The target is a Tubulin/FtsZ GTPase domain-containing protein.

Target sequence: MREIVHIQAGQCGNQIGAKFWEVISDEHGIDPTGTYHGDSDLQLDRISVYYNEATGGKYVPRAILVDLEPGTMDSVRSGPFGQIFRPDNFVF

Starting binder: GRRFYFFKGPGIRIFIFVENDSVAITMELFYDSDEQRKEVRKILKPFIKELKKAKTIKEFIKLAKDFVKEIAKLNDDDDDDVVVHIEIEEQ

The two are predicted to dock like this:
Amino acid sequence: MREIVHIQAGQCGNQIGAKFWEVISDEHGIDPTGTYHGDSDLQLDRISVYYNEATGGKYVPRAILVDLEPGTMDSVRSGPFGQIFRPDNFVF
Amino acid sequence: GRRFYFFKGPGIRIFIFVENDSVAITMELFYDSDEQRKEVRKILKPFIKELKKAKTIKEFIKLAKDFVKEIAKLNDDDDDDVVVHIEIEEQ
């Protein structure tokens, strides 16, 4: 079994990471609220590689977002999948 | 400048991309059992805590190297993997 942890720091790192999680979430049927809406057992089998399961059946990216410059985290949060990250994902 | 690092050990692979003052790190962690997963998590938690304190790219790279070594010690009876360091570009 395999787990991915993704760390992203600084403006470019967090922009690349935001796009990474958008693509991965689309591929696995995960919407911006962390809810699975797909219809594939293959997707479900692979979600645990990228996500931790939280209460309520929500999937939270195994991501650590480090803010080295002000404004970067606001940009990530306002993006298409910004709300998928929980407070514990952020480092200020 | 742009730099790329790859570290590989038993039970772990780390890809590090660095551009200017930004870094993206992807870690793949491999487990044979839930017991091994729990042991890895005990090492991962302090590592994440140290990452949260890091302020420079140099610190992130050092922490990543140290973490690969800790995971490798944990899994030294697994598959025998070659550790490869790839530095594509340095400023």

All structures and binding effects here are computed rather than measured.

## Step 1: Positions 23, 25

Problem: What follows from changing Val23 to Ser and Ile25 to Leu in the binder's third strand?

Solution: Affinity is expected to fall sharply. The original residues pair backbones with target Ala9 and Ile7 and pack against them. The variant has no reliable placement, perhaps because polar serine suits that surface poorly. The starting binder remains the incumbent, the best design so far.

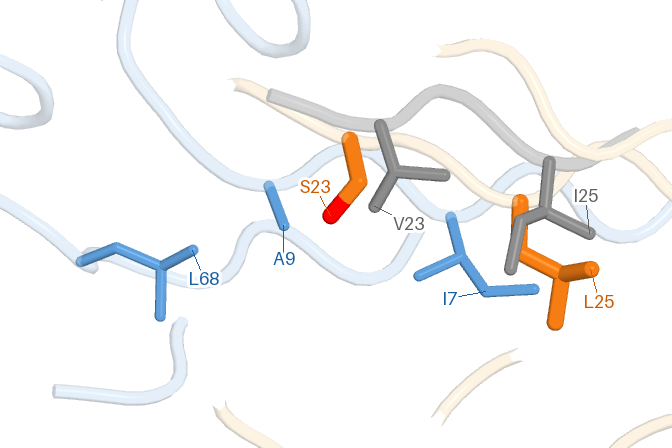
Val23 to Ser and Ile25 to Leu are overlaid on the earlier pose near target Ile7, Ala9 and Leu68 (old side chains gray, new orange, target blue). Here and below, any dashes link polar atoms that lie close in one sampled model; a bond that most other predictions lack is treated as absent in the text.

## Step 2: Positions 19, 29, 41

Problem: How do Glu19 to Leu (second strand), Leu29 to Ala (third strand) and Arg41 to Ser (first helix) fare?

Solution: They are expected to reduce affinity greatly, and no dependable complex emerges. Binder Leu29 and Arg41 originally hold target Glu3 by backbone pairing and a salt bridge, respectively; serine cannot supply that charge.

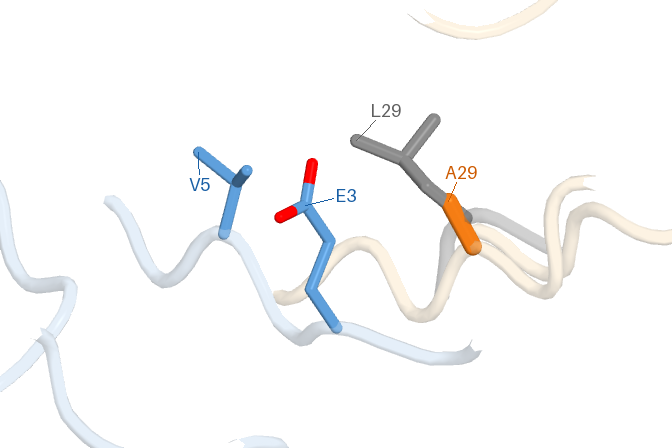
Leu29 to Ala appears beside target Glu3 and Val5.

## Step 3: Positions 19, 31, 41

Problem: What about Glu19 to Leu, Tyr31 to Ala (third strand) and Arg41 to Trp?

Solution: Expected affinity drops. Leucine gains packing with target Cys12 and tryptophan with target Val5. This apparently cannot replace the salt bridge and tyrosine's hold on target Met1 and Glu3.

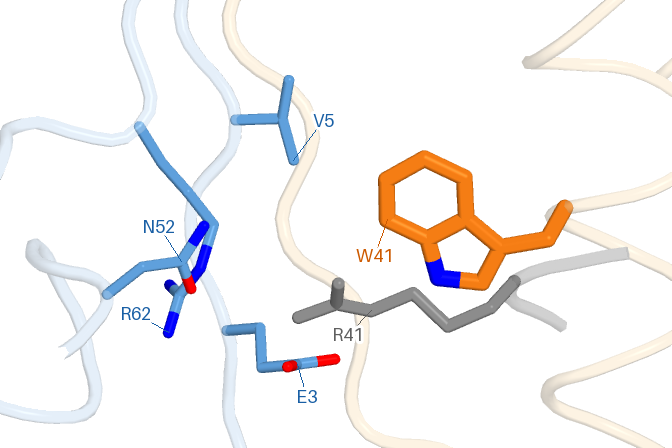
Arg41 to Trp appears with target Glu3, Val5 and Arg62.

## Step 4: Positions 23, 27, 28

Problem: What do Val23 to Phe, Met27 to Ile and Glu28 to Asp do in the third strand?

Solution: They are expected to enhance affinity, giving a new incumbent. Backbone pairing and the salt bridge to target Arg2 persist, while binder Glu19 gains packing with target Cys12. Better side-chain fit is plausible, but the similar contacts single out no substitution.

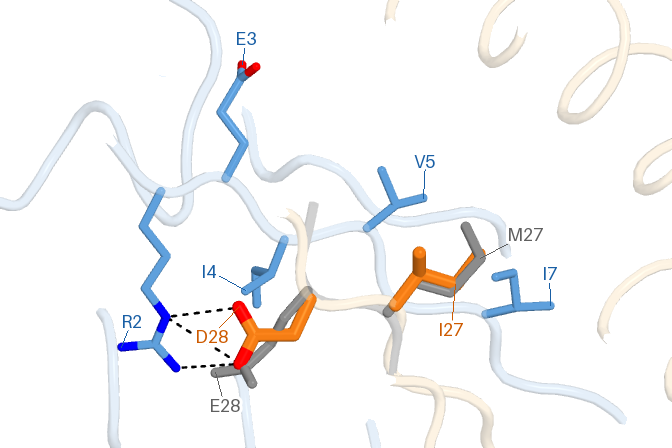
Met27 to Ile and Glu28 to Asp appear along target Arg2, Ile4, Val5 and Ile7.

## Step 5: Positions 34, 55

Problem: How do Asp34 to Tyr (first helix) and Lys55 to Pro (a loop) compare?

Solution: Predicted affinity is essentially unchanged, so the incumbent stays. Either residue 34 only grazes target Met1, and lysine's lost hydrogen bond to the target Phe92 backbone seems dispensable.

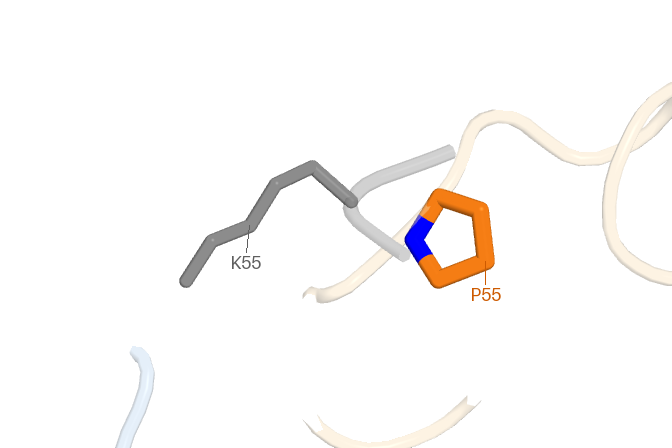
Lys55 to Pro is shown with the old binder overlaid on the new pose.

## Step 6: Positions 19, 25, 34

Problem: What comes of Glu19 to Lys, Ile25 to Gln and Asp34 to His?

Solution: A large affinity loss is expected, with no credible binding arrangement. The incumbent packs Glu19 against target Cys12 and Ile25 against target Ile7; polar glutamine plausibly suits the latter badly.

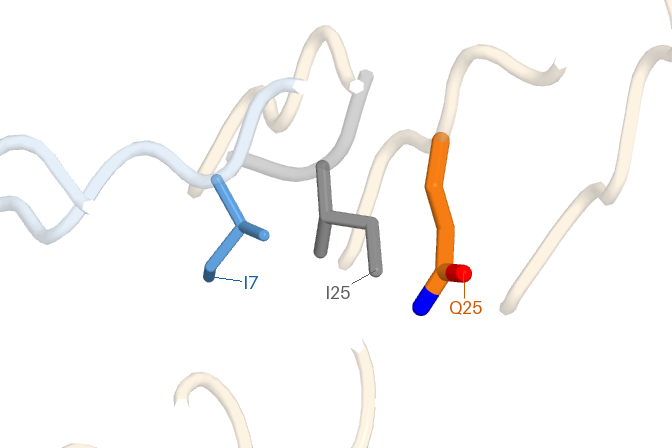
Ile25 to Gln is overlaid on the earlier pose beside target Ile7.

## Step 7: Positions 17, 22, 60

Problem: What about Phe17 to Val (second strand), Ser22 to Gly (third strand) and Phe60 to Ile (second helix)?

Solution: This set is expected to enhance affinity and is carried forward. Valine keeps contact with target Ile16, which binder Ala24 now also meets. Glycine gives up hydrogen bonds to the target's Gln11 and Cys12 backbone, and residue 60 loses marginal contacts. Smaller residues may let the strands settle better.

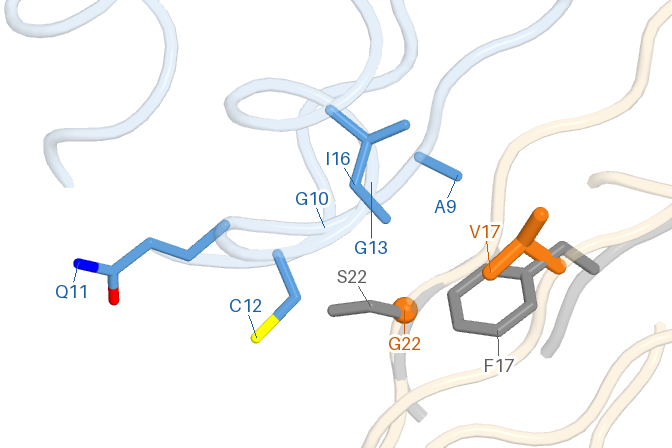
Ser22 to Gly and Phe17 to Val appear near target Gly10, Cys12 and Ile16.

## Step 8: Positions 23, 31

Problem: How do Phe23 to Glu and Tyr31 to Phe fare?

Solution: Predicted affinity plunges, and the binder's placement is uncertain. Likely costs are a charge facing nonpolar target Ala9 and removal of the hydroxyl available to bond with target Glu3.

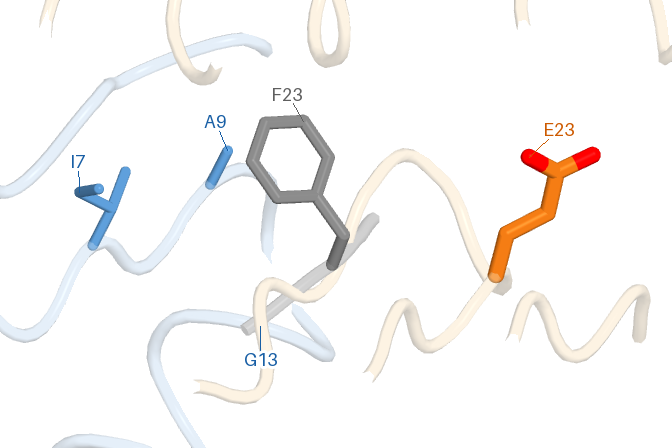
Phe23 to Glu is overlaid on the earlier pose near target Ile7 and Ala9.

## Step 9: Positions 23, 48

Problem: What follows Phe23 to Leu with Ile48 to Tyr in the first helix?

Solution: The pair is expected to reduce affinity. Leucine retains the contacts with target Ala9, while tyrosine trades target Ile7 for Val5. Shape may therefore matter beyond hydrophobicity.

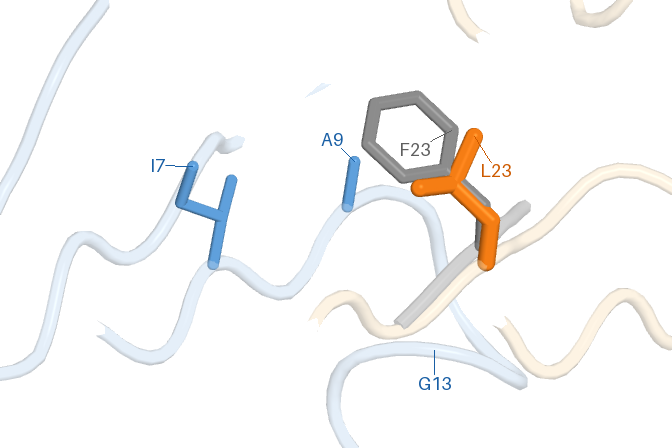
Phe23 to Leu appears beside target Ile7 and Ala9.

## Step 10: Positions 23, 27, 51

Problem: What about Phe23 to Ile, Ile27 to Val and Leu51 to Pro (first helix)?

Solution: Lower affinity is expected. Backbone pairing survives, but the shorter valine no longer packs against target Ile7, and proline may disturb the helix.

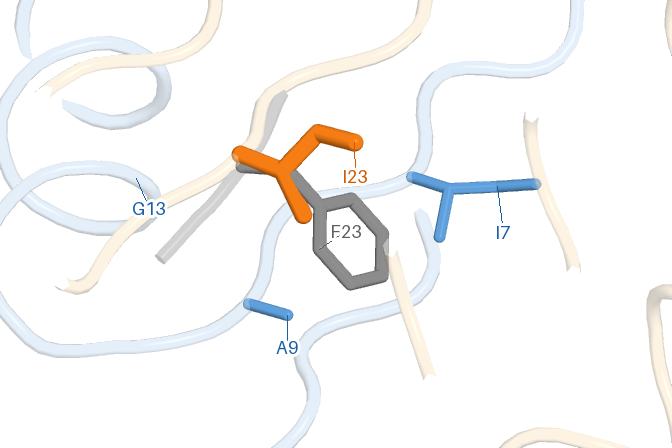
Phe23 to Ile appears near target Ala9 and Gly13.

## Step 11: Positions 25, 28

Problem: What do Ile25 to Leu and Asp28 to Ser bring?

Solution: They are expected to reduce affinity. Leucine keeps its contacts with target Ile7, though binder Ile27 loses its own. Serine forfeits the salt bridge to target Arg2 and packing with target Ile4, a plausible cost.

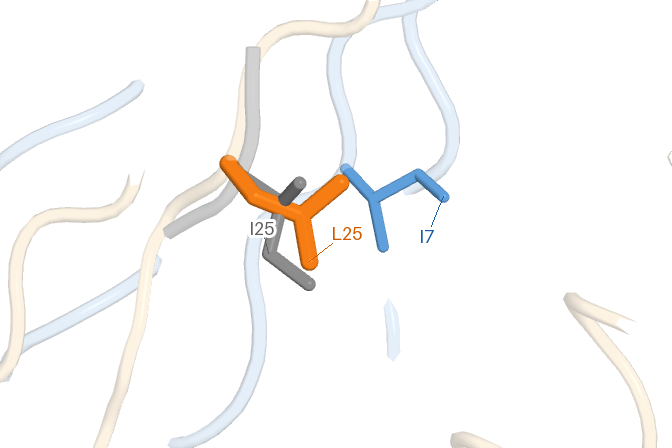
Ile25 to Leu appears beside target Ile7.

## Step 12: Positions 27, 30, 33

Problem: How do Ile27 to Ala, Phe30 to Ile (third strand) and Ser33 to His (a loop) fare?

Solution: Expected affinity falls steeply. Histidine gains a hydrogen bond to target Glu3, but the binder shifts, and its Phe23 loses both pairing and packing with target Ala9. That disrupted pairing probably outweighs the gain.

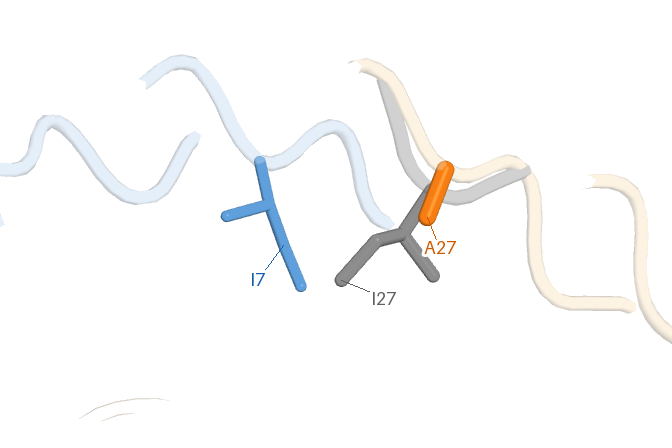
Ile27 to Ala appears near target Ile7, with the old binder overlaid on the new pose.

## Step 13: Positions 19, 37

Problem: What results from Glu19 to Met and Arg37 to Tyr (first helix)?

Solution: Reduced affinity is predicted. Methionine adds packing with target Ile16 while binder Ala24 loses it, suggesting competition for that surface. Residue 37 remains peripheral.

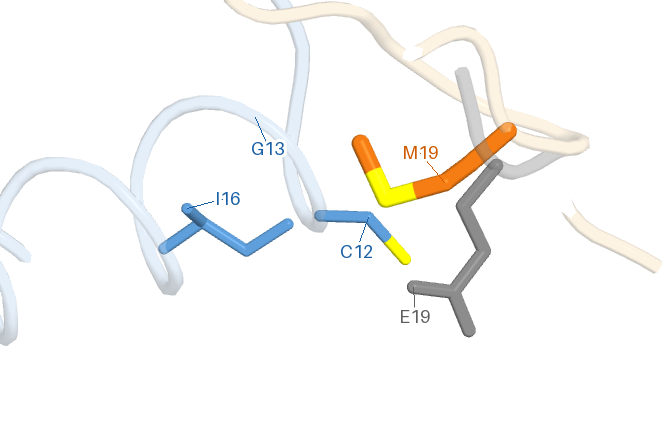
Glu19 to Met appears with target Cys12 and Ile16.

## Step 14: Positions 25, 30, 48

Problem: What about Ile25 to Val, Phe30 to Arg and Ile48 to Tyr?

Solution: These substitutions are expected to reduce affinity. Tyrosine additionally reaches target Val66 and Val91, but binder residues 25 and 27 lose packing with target Ile7. The new arginine may also repel target Arg2.

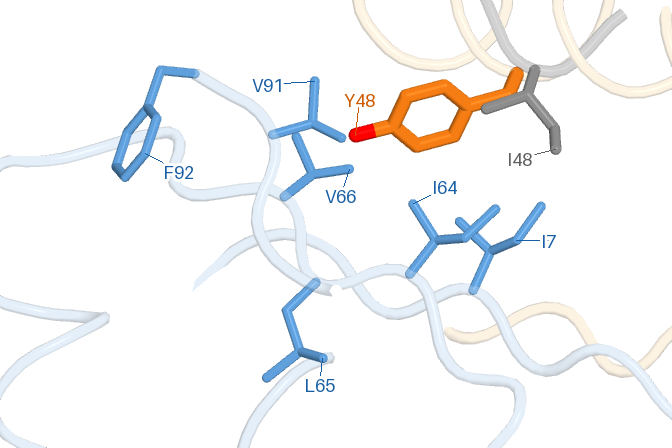
Ile48 to Tyr appears among target Ile7, Ile64, Val66 and Val91.

## Step 15: Positions 19, 23, 25

Problem: How do Glu19 to Ser, Phe23 to Ile and Ile25 to Val compare?

Solution: Predicted affinity declines. These positions keep their contacts with target Cys12, Ala9 and Ile7, leaving the decline unexplained.

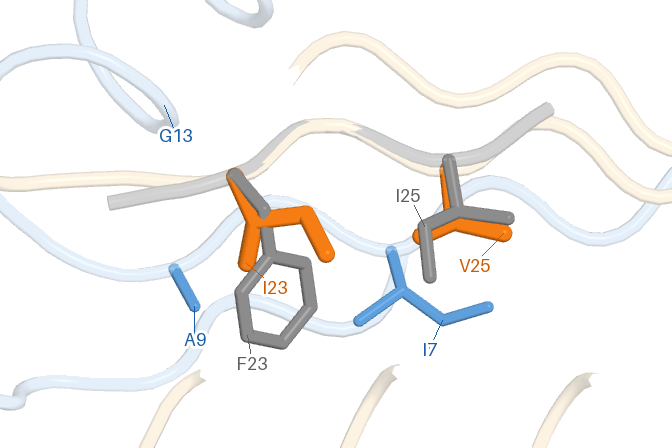
Phe23 to Ile and Ile25 to Val appear along target Ile7 and Ala9.

## Step 16: Positions 30, 38

Problem: What follows Phe30 to Asp with Lys38 to Arg (first helix)?

Solution: Enhanced affinity is expected, and this variant becomes the incumbent. Aspartate gives up packing with target Arg2 but may complement its charge from a distance. Residue 38 stays off the interface. Elsewhere, binder Arg2 meets target Ile16, and binder Leu51 replaces Ile25 and Ile27 in packing against target Ile7, so the cause is uncertain.

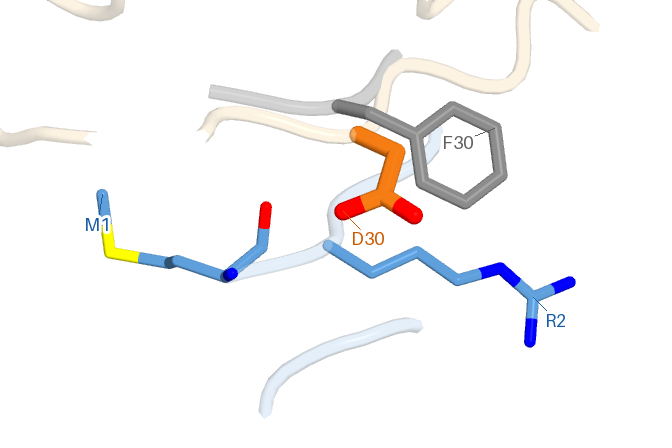
Phe30 to Asp appears near target Met1 and Arg2.

## Step 17: Positions 23, 29, 51

Problem: What do Phe23 to Ile, Leu29 to Met and Leu51 to Phe do?

Solution: They are expected to reduce affinity. Methionine adds packing with target Glu3 and Ile4, and residue 51 still meets target Ile7. Residue 23, however, stops packing against target Ala9, which may matter more.

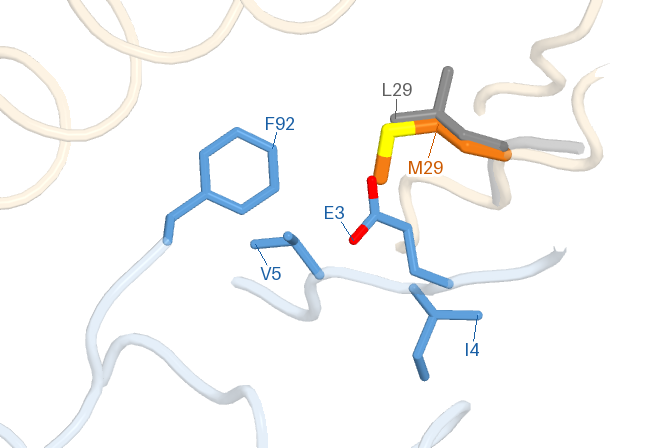
Leu29 to Met appears beside target Glu3, Ile4 and Val5.

## Step 18: Positions 42, 45

Problem: What comes of Lys42 to Arg and Lys45 to Arg in the first helix?

Solution: Affinity is expected to drop greatly. Neither position steadily touches the target before or after, so direct contacts offer no explanation. Elsewhere, some contacts form, while binder Arg2, Asn20 and Ile27 lose packing.

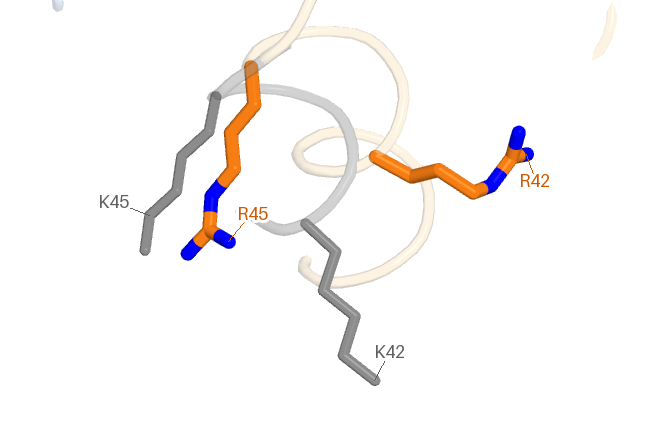
Lys42 to Arg and Lys45 to Arg are shown with no target residue nearby.

## Step 19: Positions 20, 41, 44

Problem: How do Asn20 to Ser (a loop), Arg41 to Gln and Leu44 to Ala (first helix) fare?

Solution: Much lower affinity is predicted. Serine loses packing with target Cys12, and alanine a faint contact with target Val5. Neutral glutamine loses the salt bridge to target Glu3, a likely cost shared by every Arg41 replacement tried.

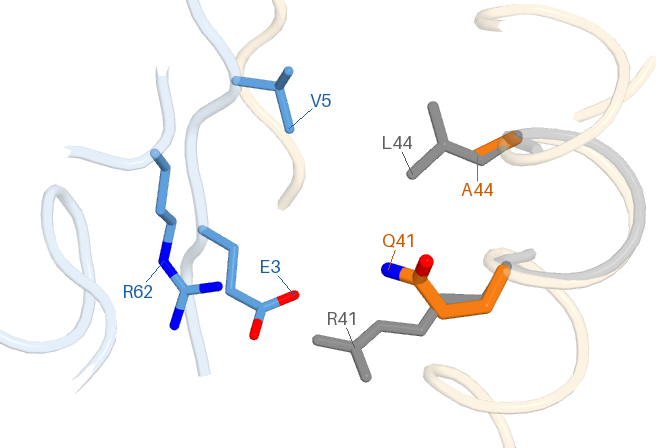
Arg41 to Gln and Leu44 to Ala appear with target Glu3, Val5 and Arg62.

## What the predictions favor

The best design combines steps 4, 7 and 16 and is expected to bind far more strongly than the start.

Final binder: GRRFYFFKGPGIRIFIVVENDGFAITIDLDYDSDEQRREVRKILKPFIKELKKAKTIKEIIKLAKDFVKEIAKLNDDDDDDVVVHIEIEEQ

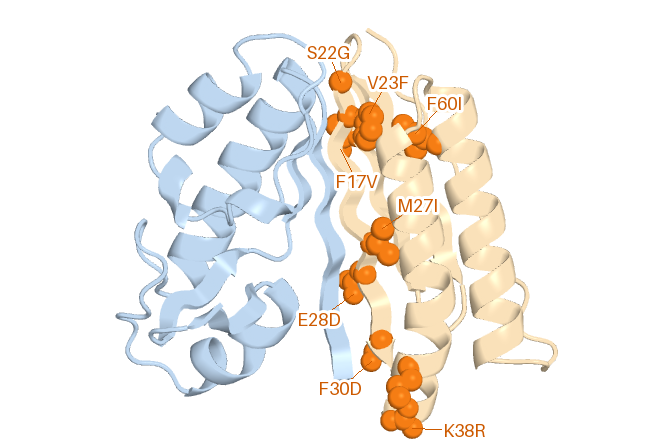
The final complex shows the target in pale blue and the binder in pale orange, with substituted side chains as orange spheres.

The predictions favor a binder strand whose positions 23, 25, 27, 29 and 31 pair with the backbones of target Ala9, Ile7, Val5, Glu3 and Met1. Its preferred side chains are hydrophobic Phe23, Ile25, Ile27 and Leu29, plus Tyr31, which both packs and hydrogen-bonds. From the binder's helix, Ile48 and Leu51 cover target Ile7.

Complementary charge is favored too: acidic binder residues 28 and 30 near target Arg2, and binder Arg41 against target Glu3. Smaller residues appear to suit binder positions 17 and 22.

The predictions discourage polar residues at binder positions 23 and 25, shrinking 27 below isoleucine, positive charge at 30 and losing either salt bridge. Even conservative changes outside the interface can be costly. Because every step combines substitutions, these individual preferences remain inferences.